# Designing a minibinder against a SiaC family protein

The target is a SiaC family regulatory phosphoprotein domain-containing protein from Cytophagales, possibly just one domain of it.

Target sequence: MNSLVIAKEKYTPGVLFNTATNIFKISGESYSEDAFVFYGILLNWVDEYLRINDRPITLNFHFTYFNTSSSEAIFQLLDRLDKFARNKKKAVEVNWHVQDGDPDMIEDGKYYRDNFDALFFHIFS

Starting binder sequence: KSKKIEILLAKLVELIEKAMEGEVSEEEMKKEFEEFEEEVEEFMKQDLTEREKRVASLFKAAAKFLANNGGSMSPDQLNSIIKLLEKAVSQ

Structure prediction before any mutation:
């Protein structure tokens, strides 16, 4: 299955889900009114990939900001990865990178970490 | 430069525009997006450049999303997908 690549824009994050390395990255701002569309495409891609993938995954977050609808979509992404880790018994590492020690972003990272027991979730601030 | 990528873009945009117009059933639109997804799969079996692989992968992901959700989407949401696809080709 080929990698998913979406260029970073002013209000939507950059996406590089590299299927050759299984190192996934989401970066930038997520403030689009069309978060359903953007994350809907991404989540459908992930659903297909997780059915065929049998290797560990690393997911790196480099958000500088995200709105409430993006927060819900991020939760849905992590839930899919948590279930994948449980069901296929493959390691999933999640690295939550915080810019400039932003306390709100640190708290968001802790919220996700505490909700997903099967992920190796690290916060870097 | 990839003439096939531009043809595939034009086909996918046409399908999205048909969905906006509401002239065909959700079931028929789902079938058309699934058929487009299959056409992209056949294209992806060729010896492609990295750019062609990236763009085709996005077309397939978008078509799959549209097959499952296109009937419940507003014209503004559908137009947002068109803009995303056009930008990917222009890069």
């Amino acid at each position: 299955m080929n990698s998913l690549v979406i260029a970073k824009e002013k209000y939507t994050p950059g996406v590089l889900f590299n299927t050759a390395t299984n190192i996934f990255k989401i970066s930038g701002e997520s403030y689009s009114e069309d978060a359903f569309v953007f994350y809907g495409i991404l989540l459908n891609w992930v659903d297909e990939y997780l059915r065929i993938n049998d290797r560990p995954i690393t997911l790196n977050f480099h958000f500088t900001y995200f709105n409430t609808s993006s927060s819900e979509a991020i939760f849905q992404l992590l839930d899919r990865l948590d279930k994948f880790a449980r069901n296929k018994k493959k390691a999933v590492e999640v690295n939550w990178h915080v810019q400039d020690g932003d306390p709100d972003m640190i708290e968001d990272g802790k919220y996700y970490r505490d909700n997903f027991d099967a992920l190796f979730f690290h916060i870097f601030s | 430069k990839s003439k096939k990528i531009e043809i595939l873009l034009a086909k996918l945009v046409e399908l999205i525009e048909k969905a906006m117009e509401g002239e065909v059933s959700e079931e028929e639109m789902k079938k058309e997006f699934e058929e487009f997804e299959e056409e992209v799969e056949e294209f992806m079996k060729q010896d492609l450049t990295e750019r062609e692989k990236r763009v085709a992968s996005l077309f397939k992901a978008a078509a799959k999303f549209l097959a499952n959700n296109g009937g419940s989407m507003s014209p503004d949401q559908l137009n947002s997908i068109i803009k995303l696809l056009e930008k990917a080709v222009s890069q």

All structures and effects on binding here are a prediction model's estimates, and none has been measured.

## Binder helix 4

Problem 1. The starting binder is the first reference. What does Lys87→Arg, in its helix 4, do?

Solution. Predicted binding is essentially unchanged, so Lys87 stays. Lysine lies against the target's loop residue Glu9 and forms a salt bridge with it. Arginine keeps the contact without the bridge, which suggests that this charge pair contributes little.

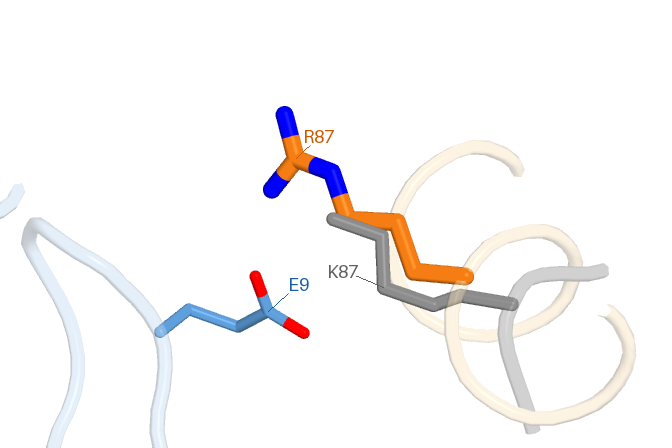
Lys87→Arg beside target Glu9, with the old side chain gray, the new one orange and target residues blue. Here and below, any dashes link polar atoms that lie close in one sampled model; the text counts only contacts that most of the models share.

Problem 2. How does the binder fare with Gln77→Glu in the same helix?

Solution. Predicted binding is sharply reduced, and the reference stands. Gln77 rests on the target's Val37, whereas the variant has no reliable pose from which to read contacts. Added negative charge near target Asp34 may be unwelcome in this particular background.

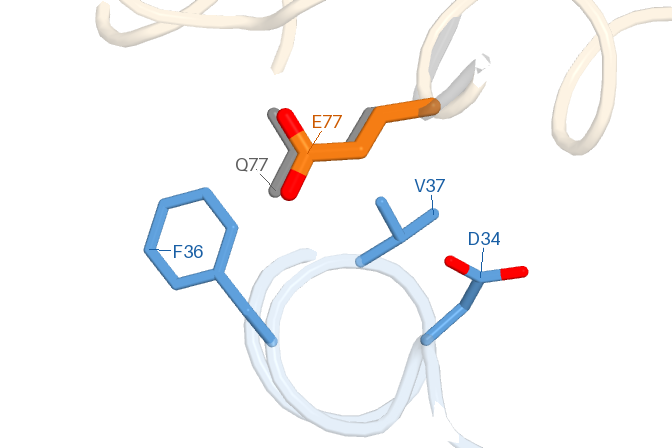
Gln77→Glu, laid onto the earlier design's pose, with target Asp34, Phe36 and Val37.

Problem 3. What follows from reversing a charge with Asp76→Arg?

Solution. Predicted binding is improved, making this the new reference. Asp76 has no steady partner, and arginine only grazes the target's Glu33, while binder Ser80 loses its hydrogen bond to target Asp34. These contacts explain little, but a positive charge plausibly suits this acidic loop better than a negative one.

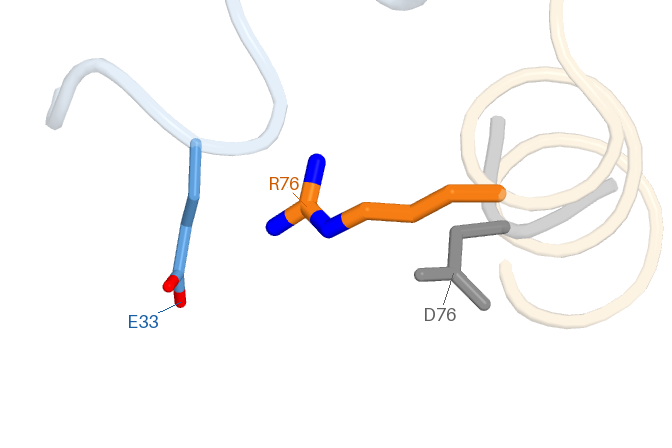
Asp76→Arg near target Glu33.

Problem 4. One turn along, what is the effect of Ser80→Phe?

Solution. This round brings a large improvement in predicted binding, and Phe80 joins the reference. Serine only brushes the target's Asp34 and Val37, but the ring fits against Thr12, Asp34, Val37 and Phe38. Binder Met73 also settles onto Val37. The ring probably buries a largely nonpolar patch that serine leaves exposed.

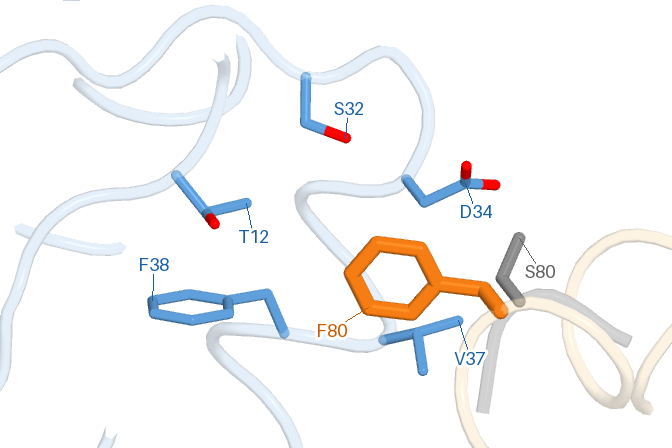
Ser80→Phe among target Thr12, Ser32, Asp34, Val37 and Phe38.

Problem 5. What happens with Phe80→Thr?

Solution. Predicted binding is greatly reduced, so Phe80 remains. Threonine touches and hydrogen-bonds to target Asp34 but gives up Thr12, Val37 and Phe38, and binder Met73 leaves Val37. Together with serine, it suggests that a small polar side chain cannot replace broad nonpolar coverage here.

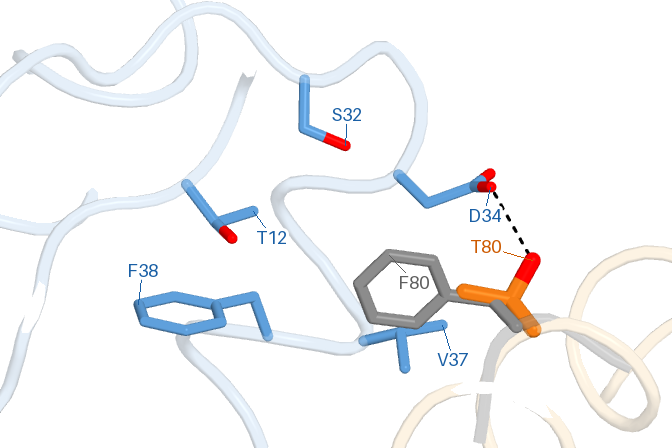
Phe80→Thr with target Thr12, Ser32, Asp34, Val37 and Phe38.

## Binder helices 2 and 3

Problem 6. Does Ser57→Ala, in helix 3, matter?

Solution. It leaves predicted binding about the same and is not kept. The serine hydroxyl hydrogen-bonds to the backbone of the target's Asn2 and Ser3, which alanine merely skims. Such exposed bonds may be worth little because water can supply them too.

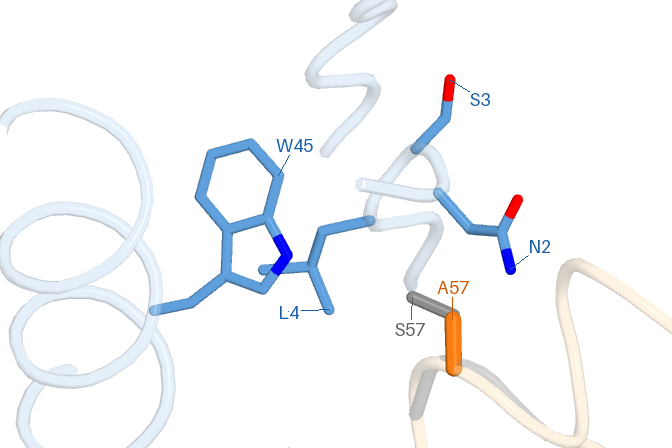
Ser57→Ala near target Asn2, Ser3, Leu4 and Trp45.

Problem 7. What comes of Phe43→Tyr in helix 2?

Solution. Predicted binding is practically unchanged, as is the reference. Neither ring makes lasting contact with the target, so the added hydroxyl apparently has nothing to engage there.

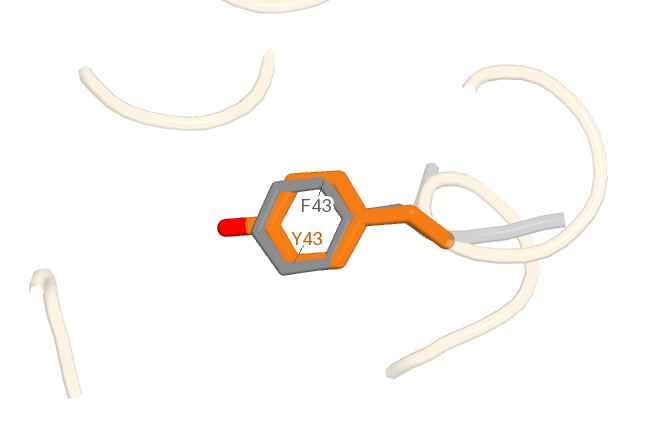
Phe43→Tyr, with no target residue close enough to be drawn.

Problem 8. How does Met44→Gln + Phe65→Ile + Lys87→Ser, spanning helices 2 to 4, compare with the reference?

Solution. Predicted binding is strongly reduced, and the set is dropped. The binder adopts a different pose, in which position 44 no longer reaches target Asn2 and position 87 no longer reaches Glu9. Phe65 covers Phe36, Val37, Gly40 and Ile41 on a target helix, whereas Ile65 meets Ile6 and Ile41. Losing the ring is a plausible cause, but this round cannot separate the substitutions.

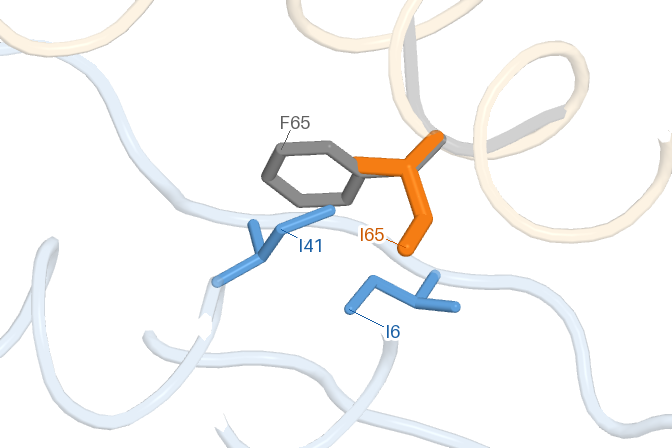
Phe65→Ile with target Ile6 and Ile41, the old binder laid onto the new pose.

Problem 9. What does Ala61→Met do in helix 3?

Solution. The result is a severe reduction in predicted binding, so Ala61 is retained. Alanine sits against the target's Trp45, while the methionine variant cannot be placed with confidence. A methyl group probably fills the available room, and a longer side chain would hold the helices apart.

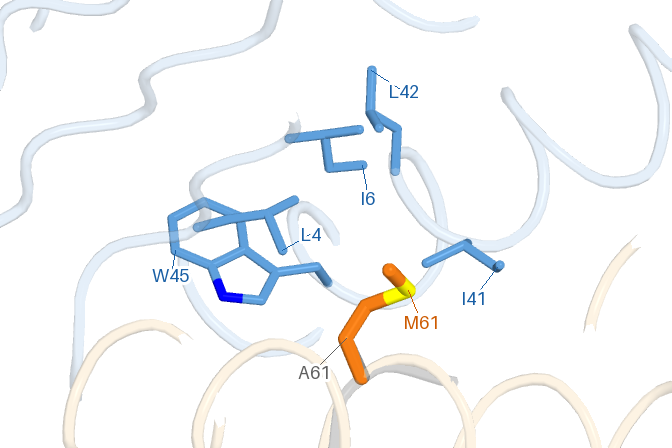
Ala61→Met, laid onto the earlier design's pose, with target Leu4, Ile6, Ile41, Leu42 and Trp45.

## The face formed by helices 3 and 4

Problem 10. What is the outcome of Ile81→Met in helix 4?

Solution. Predicted binding is much reduced, and Ile81 stays. Isoleucine contacts the target's Val37, and methionine reaches both Val37 and Ile41, so the contacts do not explain the loss. The stiffer, branched isoleucine may simply fit better.

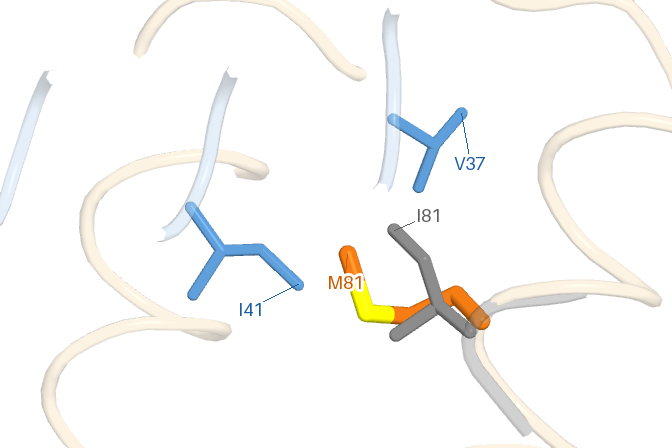
Ile81→Met beside target Val37 and Ile41.

Problem 11. How does Phe65→Leu perform?

Solution. Predicted binding is heavily reduced, and the reference keeps Phe65. Leucine holds the target's Val37, Gly40 and Ile41 but misses Phe36.

The changes spread across the binder. Ala61 leaves target Trp45, Lys64 loses its salt bridge to target Glu48, and binder Glu41 sits near that same negative charge. Ser57 trades the target's Ser3 backbone for Trp45, and binder Lys53 meets Asn2. Glycine leaves a flat spot on a helix, which an aromatic ring probably covers better than leucine or isoleucine can.

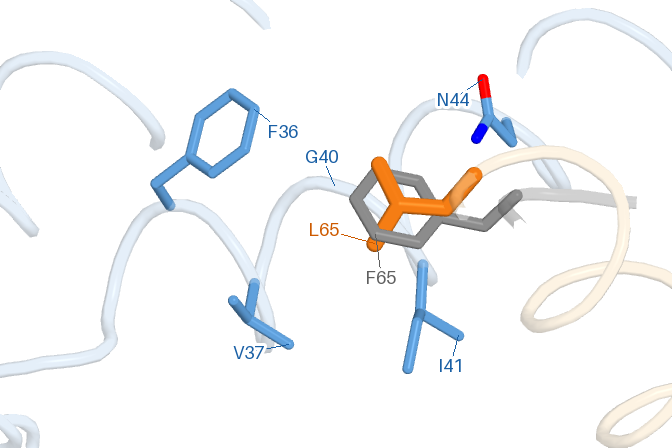
Phe65→Leu against target Phe36, Val37, Gly40, Ile41 and Asn44.

Problem 12. What does Gln77→Val bring?

Solution. Predicted binding is reduced by a wide margin, so valine is not adopted. Both side chains touch the target's Val37, but binder Met73 loses its own contact with it. Valine, short and branched close to the backbone, may disturb the helix or its neighbours.

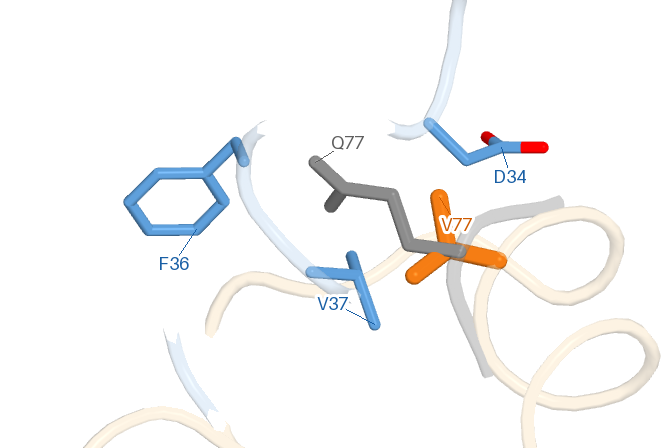
Gln77→Val with target Asp34, Phe36 and Val37.

Problem 13. What happens with Lys64→Gly + Gln77→Glu + Lys87→Arg?

Solution. Predicted binding is improved, and all three enter the reference. Lys64 bridges to the target's Glu48 but also lies near its positive Arg51. Glycine removes both attraction and repulsion, and just grazes Asn44. Glu77 keeps the contact with target Val37 despite nearby Asp34, and Arg87 touches Glu9 without a salt bridge. Along helix 3, Lys53 gains target Asn2, Ser57 a hydrogen bond to Trp45, and Leu58 a contact with Leu4.

No single substitution can take the credit. Glu77 fares badly in round 2, but the binder now also carries Arg76 and Phe80. Arg76 forms a salt bridge with target Asp34 in this design, perhaps offsetting the repulsion.

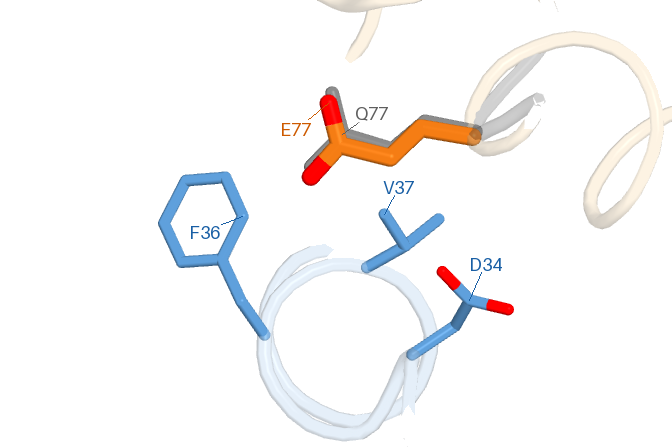
Gln77→Glu, one of this round's substitutions, with target Asp34, Phe36 and Val37.

## Binder helices 1 and 3

Problem 14. Does Asn68→Lys, in helix 3, make a difference?

Solution. Predicted binding is roughly unchanged, and Asn68 stays. Asparagine has no steady partner, while lysine hydrogen-bonds to the target's Asn44, which also gains a backbone hydrogen bond with binder Ala61. The cost of desolvating and ordering a lysine may cancel the benefit.

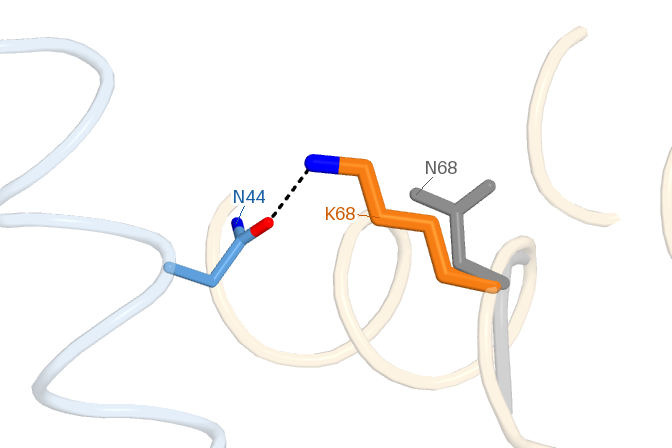
Asn68→Lys beside target Asn44.

Problem 15. What is the effect of Ile7→Glu in helix 1?

Solution. There is no appreciable change in predicted binding, and the reference holds. Neither residue engages the target steadily, which likely explains why such different chemistry passes unnoticed.

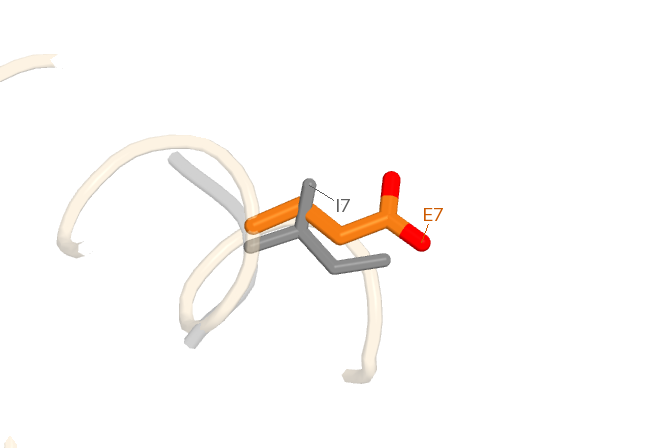
Ile7→Glu, with no target residue near enough to be shown.

Problem 16. How does Arg54→Val + Ser57→Thr + Gly64→His fare in helix 3?

Solution. Predicted binding is reduced, and the set is not kept. Val54 touches the target's Val5, as arginine does. Thr57 leans on Asn2 and Leu4 but lacks serine's hydrogen bonds to the target backbone and Trp45. His64 presses against Asn44, which glycine only brushes.

Binder Lys53, Leu58 and Ala62 lose target Asn2, Leu4 and Ile41, respectively. Extra bulk at 57 or 64 may unseat the helix, though no substitution is isolated.

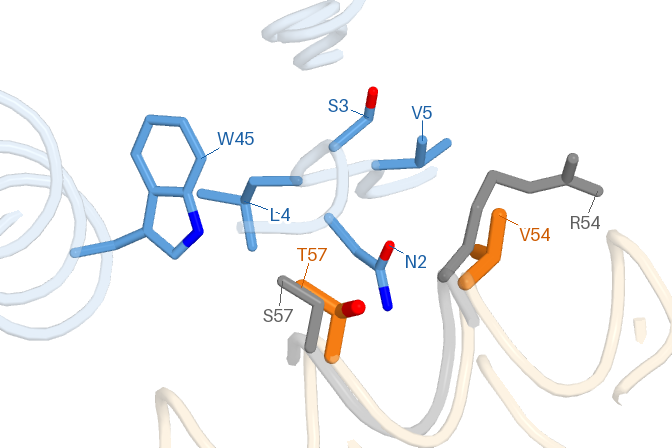
Ser57→Thr and Arg54→Val with target Asn2, Ser3, Leu4, Val5 and Trp45.

## The whole interface

The best design comes from round 13 and carries Lys64→Gly + Asp76→Arg + Gln77→Glu + Ser80→Phe + Lys87→Arg. Its interface is modelled with confidence, and its predicted binding is greatly improved over the start.

Final binder sequence: KSKKIEILLAKLVELIEKAMEGEVSEEEMKKEFEEFEEEVEEFMKQDLTEREKRVASLFKAAAGFLANNGGSMSPRELNFIIKLLERAVSQ

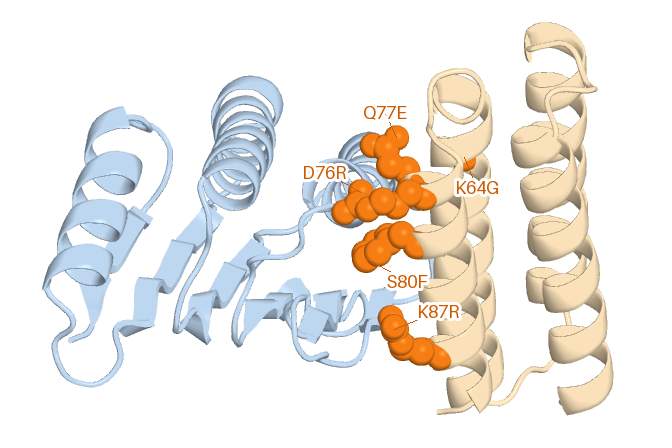
The whole final complex, with the target pale blue, the binder pale orange and side chains that differ from the start as orange spheres.

The predictions favor well-fitted nonpolar contacts around the target's Val37, Ile41 and Trp45. On the binder, that means phenylalanine at 65 over the target's Gly40, phenylalanine at 80 reaching Thr12 and Phe38, isoleucine at 81, and a small alanine at 61 against Trp45. Leu58 extends this surface to the target's Leu4 and Ile6.

Near the target's acidic Glu33 and Asp34, they favor arginine over aspartate at binder position 76. Position 77 accepts glutamine, while glutamate succeeds only alongside other changes, as does glycine at 64. Exchanging polar contacts at 57, 68 or 87 alone makes little predicted difference, and neither do the substitutions away from the interface at 7 and 43.

The predictions argue against bulk at 61, an aliphatic replacement at 65, valine at 77, a small polar residue at 80 and methionine at 81.